Nanobody variants against a phage tail assembly chaperone

The target is the phage tail assembly chaperone protein (E, or 41 or 14) from Pseudobacteriovorax antillogorgiicola, possibly a single domain of it: MKYELIYPMEFEGEEITAIKLTEFLTVGQSRAISRAQSIEDEEERGLEIMAIILQKPRAFIDQLSTDDLEEISDDVERLLSKPKKNRRRRGGDQIQKTAANSI

Starting nanobody, numbered sequentially like the target: QVQLVESGGGLVQAGGSLRLSCAASGYTDSLLLMGWYRQAPGKERELVAGIKLRLGLTYYADSVKGRFTISRDNAKNTVYLQMNSLKPEDTAVYYCAARGWDSRTFDYWGQGTQVTVSS

This is the structural model for those sequences.
Amino acid sequence: MKYELIYPMEFEGEEITAIKLTEFLTVGQSRAISRAQSIEDEEERGLEIMAIILQKPRAFIDQLSTDDLEEISDDVERLLSKPKKNRRRRGGDQIQKTAANSI
Amino acid sequence: QVQLVESGGGLVQAGGSLRLSCAASGYTDSLLLMGWYRQAPGKERELVAGIKLRLGLTYYADSVKGRFTISRDNAKNTVYLQMNSLKPEDTAVYYCAARGWDSRTFDYWGQGTQVTVSS
């Protein structure tokens, strides 16, 4: 839930050594991400989504080193993948034991 | 249980262009990243370009920056590599690869497609 920067930086007068990453998306974040889909440039869209999820202004994202951006974006990508709880399909079937009851 | 199928390879003259496609099928909702590796004769396989499937953020090896573009379609099951300004040193077998969310390495690989750039 806390990413330590490879390259600490100063932003708006404060030293930044780490970034907090939540384990879930809020409704507000999900709606903002849906609105960001209208951005045509795919890279710009991804950077805006990063800003939404990290709860940081775009200028903060733009100041990250490329190494830090790459590392944090792996964590953000996992958050966006919508895995439920990490249950194995066979081991996590308490409610969905039969095919007739799954969907 | 994801299958990857590449297409679009071939022979092209230096300065030309090719577009590679990689279609993913099976349980593709588990994928986080797709990308392209290449392997030239006598060399190790190297990562050429990658894309995070939800963020759309991309990675490129320094040797291809500005010439190659990775992209995906709206269905998110197909990834493309647009290769422009091709050089003889781009000659290689190009492999599509994908990483699942529960892995730290690429778990799925295509069979590869040959790209040959003549001088």

Nothing here is measured; all structures and outcomes are computed predictions.

1. The edit is L to Y at binder position 53 in CDR2, whose backbone hydrogen-bonds to target E77. Incorporating it is predicted to leave affinity about the same. The pose shifts but the bond survives, probably because it needs no particular side chain. L53 stays.

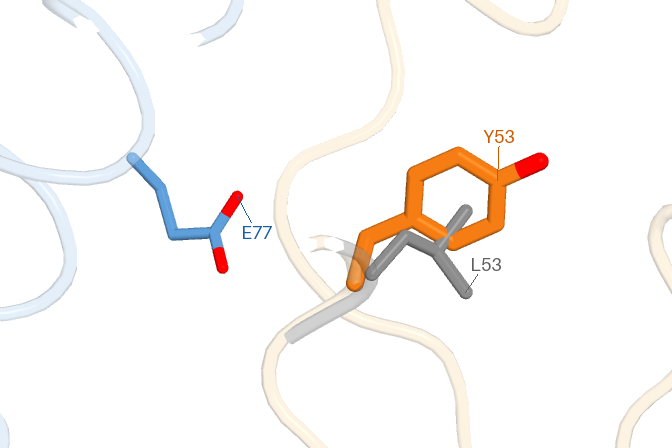
L to Y at position 53 beside E77, with the old side chain gray, the new one orange and target residues blue. Only one of the repeated predictions is pictured each time, with dashes for its possible hydrogen bonds; the text counts only contacts that most of the models share.

2. R to Y at position 99 replaces a CDR3 arginine that forms a salt bridge with target D74 but lies near positively charged target R78. With tyrosine in place, the modelled target is engaged about as well as by the best design so far. Y99 hydrogen-bonds to D74, and losing the repulsion may offset losing the bridge. R99 stays.

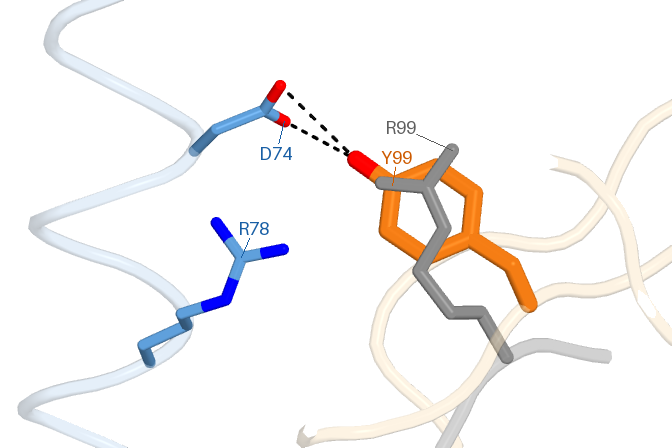
R to Y at position 99, with target D74 and R78.

3. This variant combines Y to L at position 27 (CDR1) with L to H at position 55 (CDR2). Y27 has no steady target contact, while L55 nestles against target I49, M50, S73, V76, E77 and L80 and hydrogen-bonds to E77 through its backbone. The predicted effect is that binding gets far weaker. No reliable placement emerges. Polar histidine may suit this largely hydrophobic patch poorly, but the edits are not separated. Both are dropped.

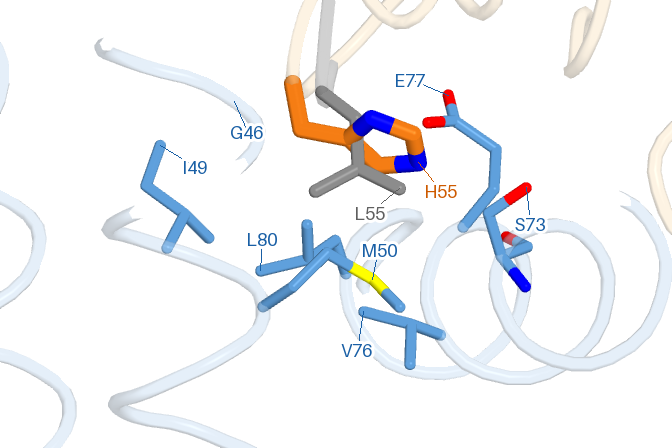
L to H at position 55, superimposed on the earlier pose, near target I49, M50, V76 and L80.

4. G to S at position 56 changes a CDR2 residue that only grazes target E42. Incorporating serine is expected to make little difference to affinity. S56 rests against E42 in a shifted pose, apparently adding too little to matter here. G56 stays.

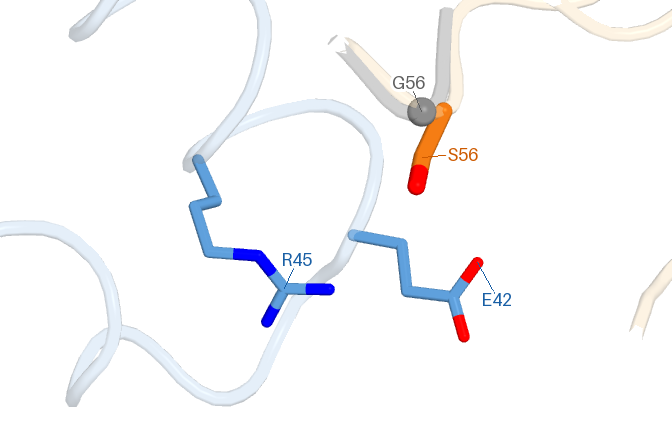
G to S at position 56, with target E42 and R45.

5. R to E at position 54 reverses a CDR2 charge. R54 touches target E77, L80 and S81, holding E77 by both a salt bridge and a backbone hydrogen bond. With glutamate in place, predicted engagement is worse than for the best design so far. The pose shifts, and E54 keeps the backbone bond but loses S81 and bridges to target K84 instead. That pairing seems a poor substitute for the bridge to E77. R54 stays.

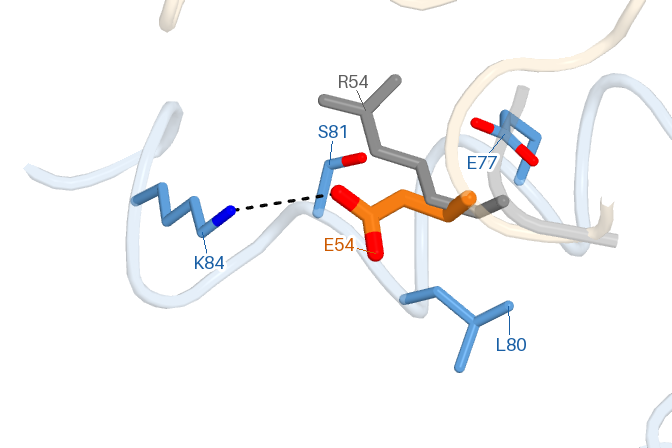
R to E at position 54, with target E77, L80, S81 and K84.

6. L to R at position 55 alters the leucine lying against target I49, M50, V76 and L80. The predicted effect is much weaker binding. The nanobody finds no dependable position, plausibly because burying a long, charged side chain among nonpolar ones is costly. The edit is discarded.

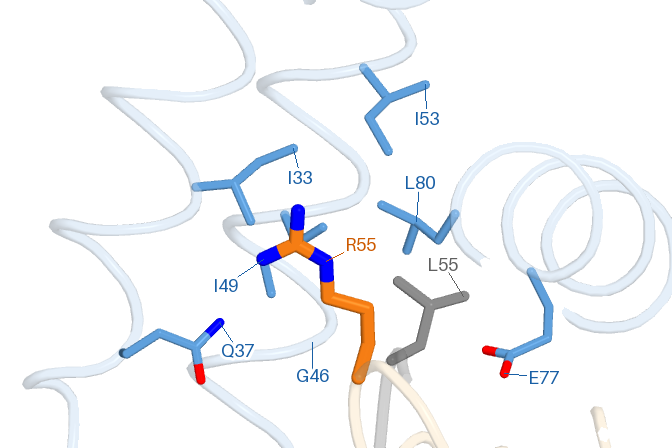
L to R at position 55, superimposed on the earlier pose, near target I33, I49, I53 and L80.

7. L to I at position 53 comes with L to E at position 55. Both leucines bond to target E77 through their backbones, and L55 also covers the hydrophobic patch. Incorporating the pair is predicted to reduce affinity sharply. The binding geometry becomes uncertain. A carboxylate among nonpolar residues and beside E77 is a plausible cause, although I53 may contribute. Neither is kept.

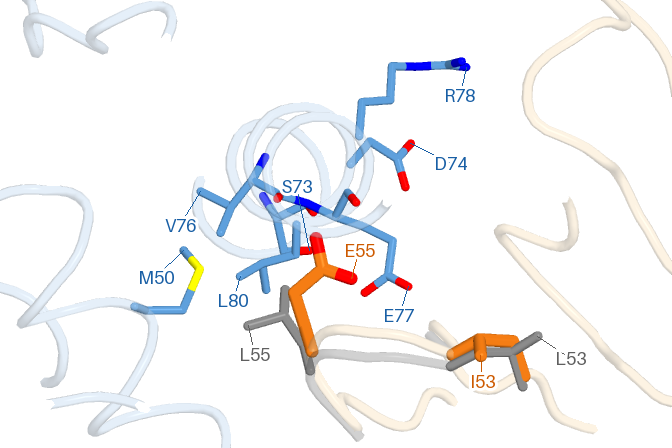
L to I at position 53 and L to E at position 55, superimposed on the earlier pose, near target M50, V76, E77 and L80.

8. The same leucines flanking target E77 change again: L to K at position 53 and L to M at position 55. With these in place, the modelled target is engaged far less well than by the best design so far. In a shifted pose, K53 loses its bond to E77, M55 misses target I49 and L80, and binder S103 loses its backbone bond to target R78. Methionine may fit the patch less snugly, but either edit could be responsible. Both are dropped.

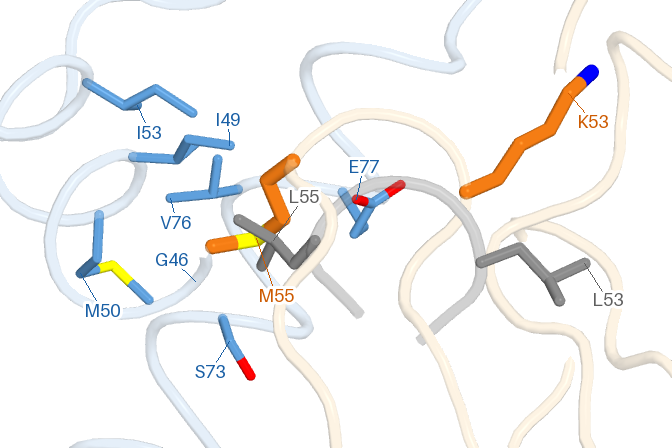
L to K at position 53 and L to M at position 55, near target I49, M50, V76 and E77.

9. L to F at position 55 puts an aromatic ring where leucine meets target I49, M50, V76 and L80. Binding is expected to get far weaker. No trustworthy arrangement is found. Phenylalanine is nonpolar too, so the site seems to select for size and shape as well. L55 stays.

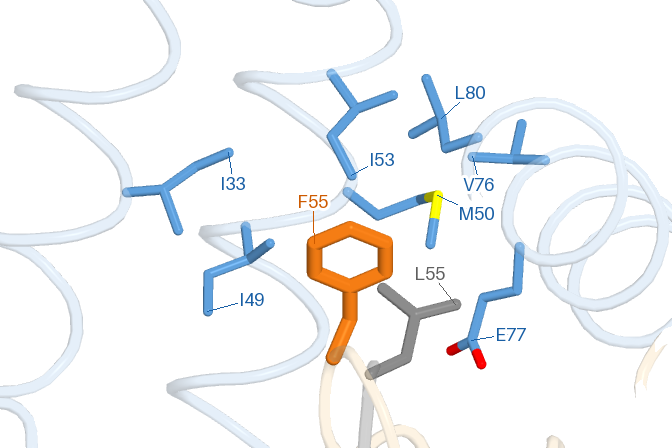
L to F at position 55, near target I49, M50, V76 and L80.

10. L to I at position 32 changes a CDR1 residue lying against target E77 and R78. Incorporating isoleucine is predicted to boost affinity. The pose shifts, and I32 also reaches target D74, while binder K52 loses its packing against that residue. Branching nearer the backbone may fit this helix face better. This variant becomes the best design so far.

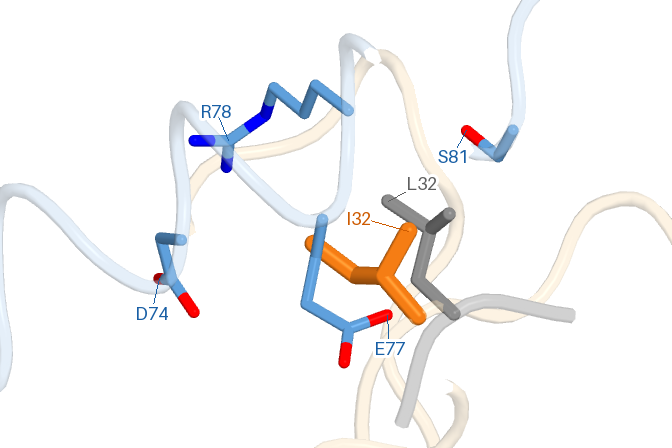
L to I at position 32, with target D74, E77, R78 and S81.

11. G to R at position 56 accompanies W to Q at position 101 in CDR3. G56 skims target E42 and E77; W101 leans on target K82 and bonds to target R78 through its backbone. With both edits in place, predicted engagement is better than for the best design so far. R56 forms a salt bridge with E42, though near positively charged target R45. Q101 keeps the R78 bond and trades K82 for a hydrogen bond to target S81. Either new polar contact could explain the gain. Both edits are carried forward.

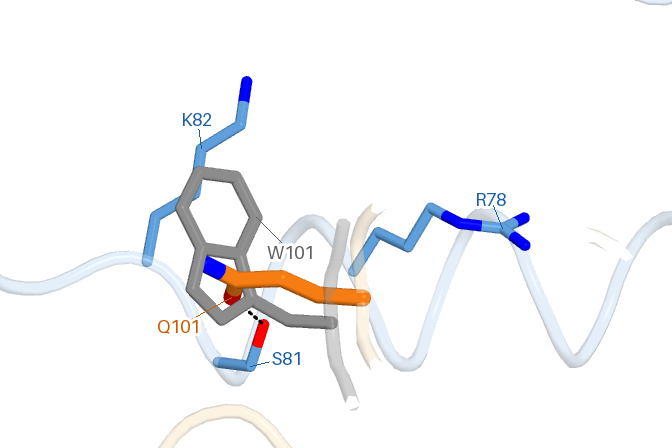
W to Q at position 101, with target R78, S81 and K82.

12. K to R at position 52 alters a CDR2 lysine that forms salt bridges with target E70 and D74, hydrogen-bonds to S73 and the E70 backbone, and touches E77. The computed effect is far weaker binding. R52 keeps the D74 bridge but loses E70 and the S73 hydrogen bond. Binder L55 also loses target I49 and M50, and binder R56 its bridge to E42. The broader guanidinium group probably cannot fit where lysine's compact tip does. K52 stays.

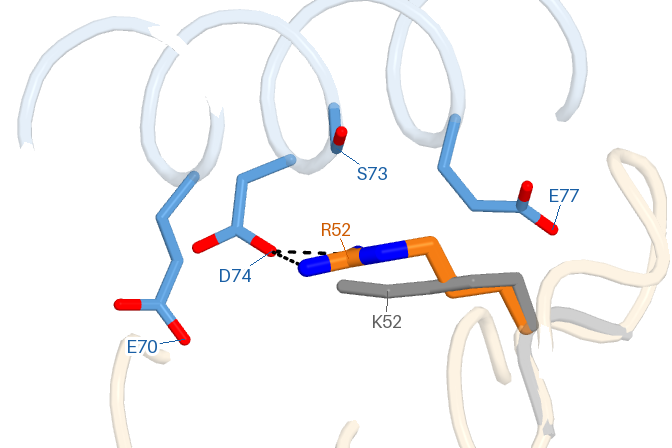
K to R at position 52, with the old binder superimposed on the new pose, near target E70, S73, D74 and E77.

13. L to I at position 33 (CDR1) is paired with R to T at position 56. Binder L33 has no steady target contact, and R56 bridges to target E42. Incorporating both is expected to reduce affinity greatly. The pose shifts: T56 hydrogen-bonds to the E42 backbone, binder I33 brushes target D74, binder I32 loses D74, and binder R99 approaches the like charge of target R78. CDR1 may be disturbed, but neither edit is isolated. Both are dropped.

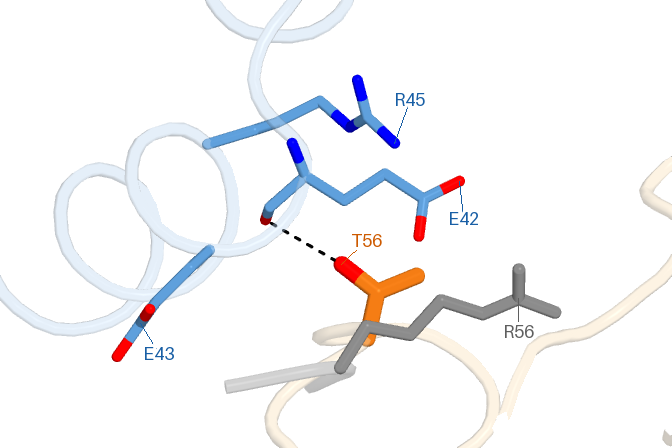
R to T at position 56, with target E42, E43 and R45.

14. R to S at position 56 replaces the arginine that pairs with target E42 near target R45. With serine in place, the modelled target is engaged better than by the best design so far. S56 simply rests against E42, so relief from R45 repulsion may outweigh the lost bridge. Serine was about level with glycine in variant 4, which suggests it mainly removes a drawback of arginine. This variant becomes the best design so far.

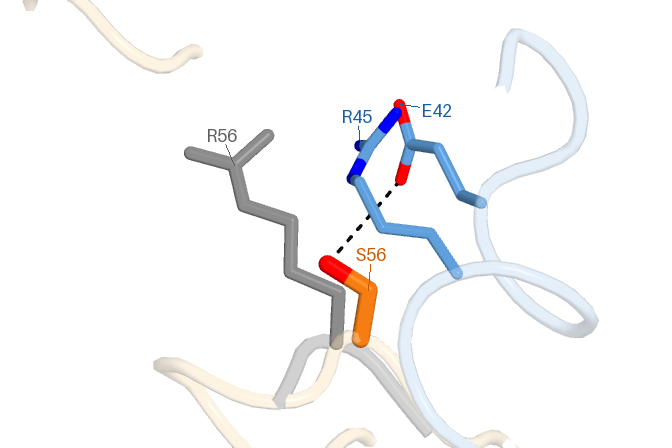
R to S at position 56, with target E42 and R45.

15. L to F at position 57 enlarges a CDR2 residue touching target E43, G46 and L47. The expected effect is that binding gets weaker. F57 leaves E43 and reaches target M50, L69 and S73 as the pose shifts. The wider contact does not explain the loss, though the ring may displace the loop. L57 stays.

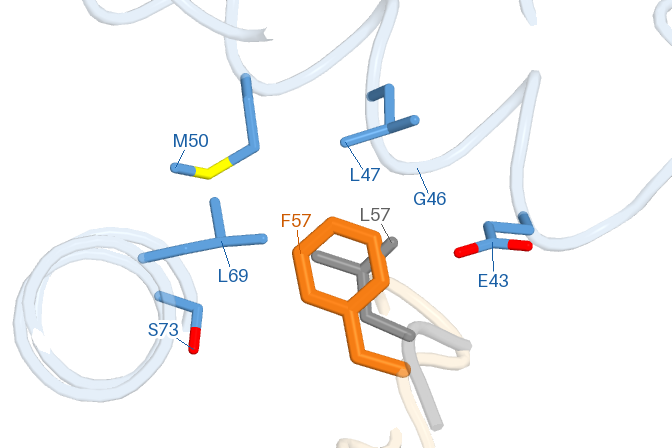
L to F at position 57, with target E43, G46, L47, M50, L69 and S73.

16. K to R at position 52 returns, now alongside S56, with the lysine still bonded to target E70, S73 and D74. Incorporating arginine is predicted to lower affinity steeply. This time no convincing complex forms, again suggesting that positive charge alone is insufficient. K52 stays.

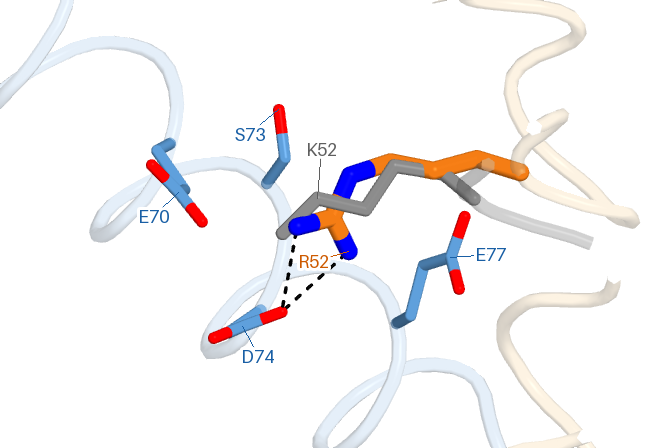
K to R at position 52, with target E70, S73, D74 and E77.

17. R to V at position 54 shortens the side chain that bridges to target E77 and touches L80 and S81. With valine in place, predicted engagement is far worse than for the best design so far. V54 keeps its backbone bond but loses the bridge and S81, and binder L53 loses its own bond to E77. As in variant 5, arginine's reach and charge seem to matter. R54 stays.

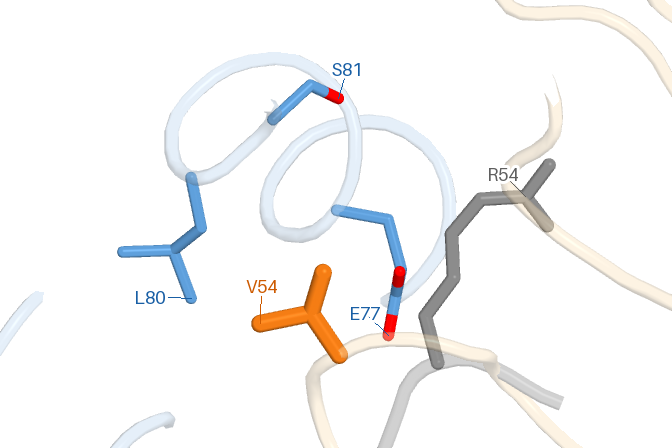
R to V at position 54, with target E77, L80 and S81.

The overall best is variant 14, carrying L to I at position 32, G to S at position 56 and W to Q at position 101. It has a confidently modelled interface and is predicted to bind far better than the start.

Final sequence: QVQLVESGGGLVQAGGSLRLSCAASGYTDSLILMGWYRQAPGKERELVAGIKLRLSLTYYADSVKGRFTISRDNAKNTVYLQMNSLKPEDTAVYYCAARGQDSRTFDYWGQGTQVTVSS

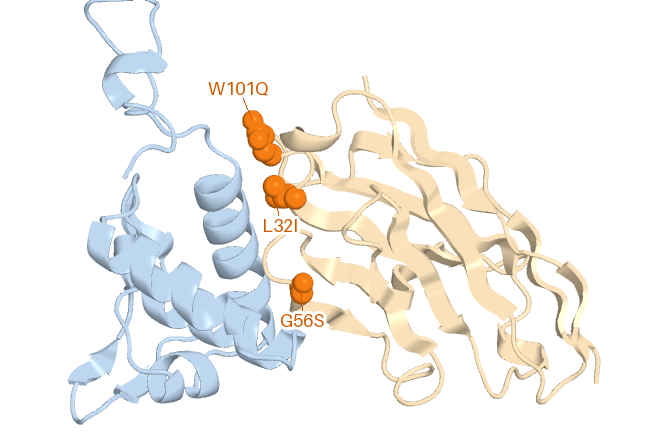
The final complex, target pale blue and binder pale orange, with side chains that differ from the start as orange spheres.

The predictions favor a binder whose CDR2 grips the target's helices. Leucine at binder position 55 covers the hydrophobic patch of target I49, M50, V76 and L80, and leucine at 57 lies against target G46 and L47. Lysine at 52 engages target E70, S73 and D74, while arginine at 54 and the backbone of positions 53 to 55 hold target E77.

Around this core, they favor isoleucine at 32 against target D74, E77 and R78, and a small, uncharged serine at 56 near target E42 and R45. Glutamine at 101 bonds to target S81, though its benefit is never isolated. Positions 53 and 99 each tolerate tyrosine. The changes to avoid are charged or aromatic side chains at 55, phenylalanine at 57, arginine at 52, and acidic or short nonpolar residues at 54.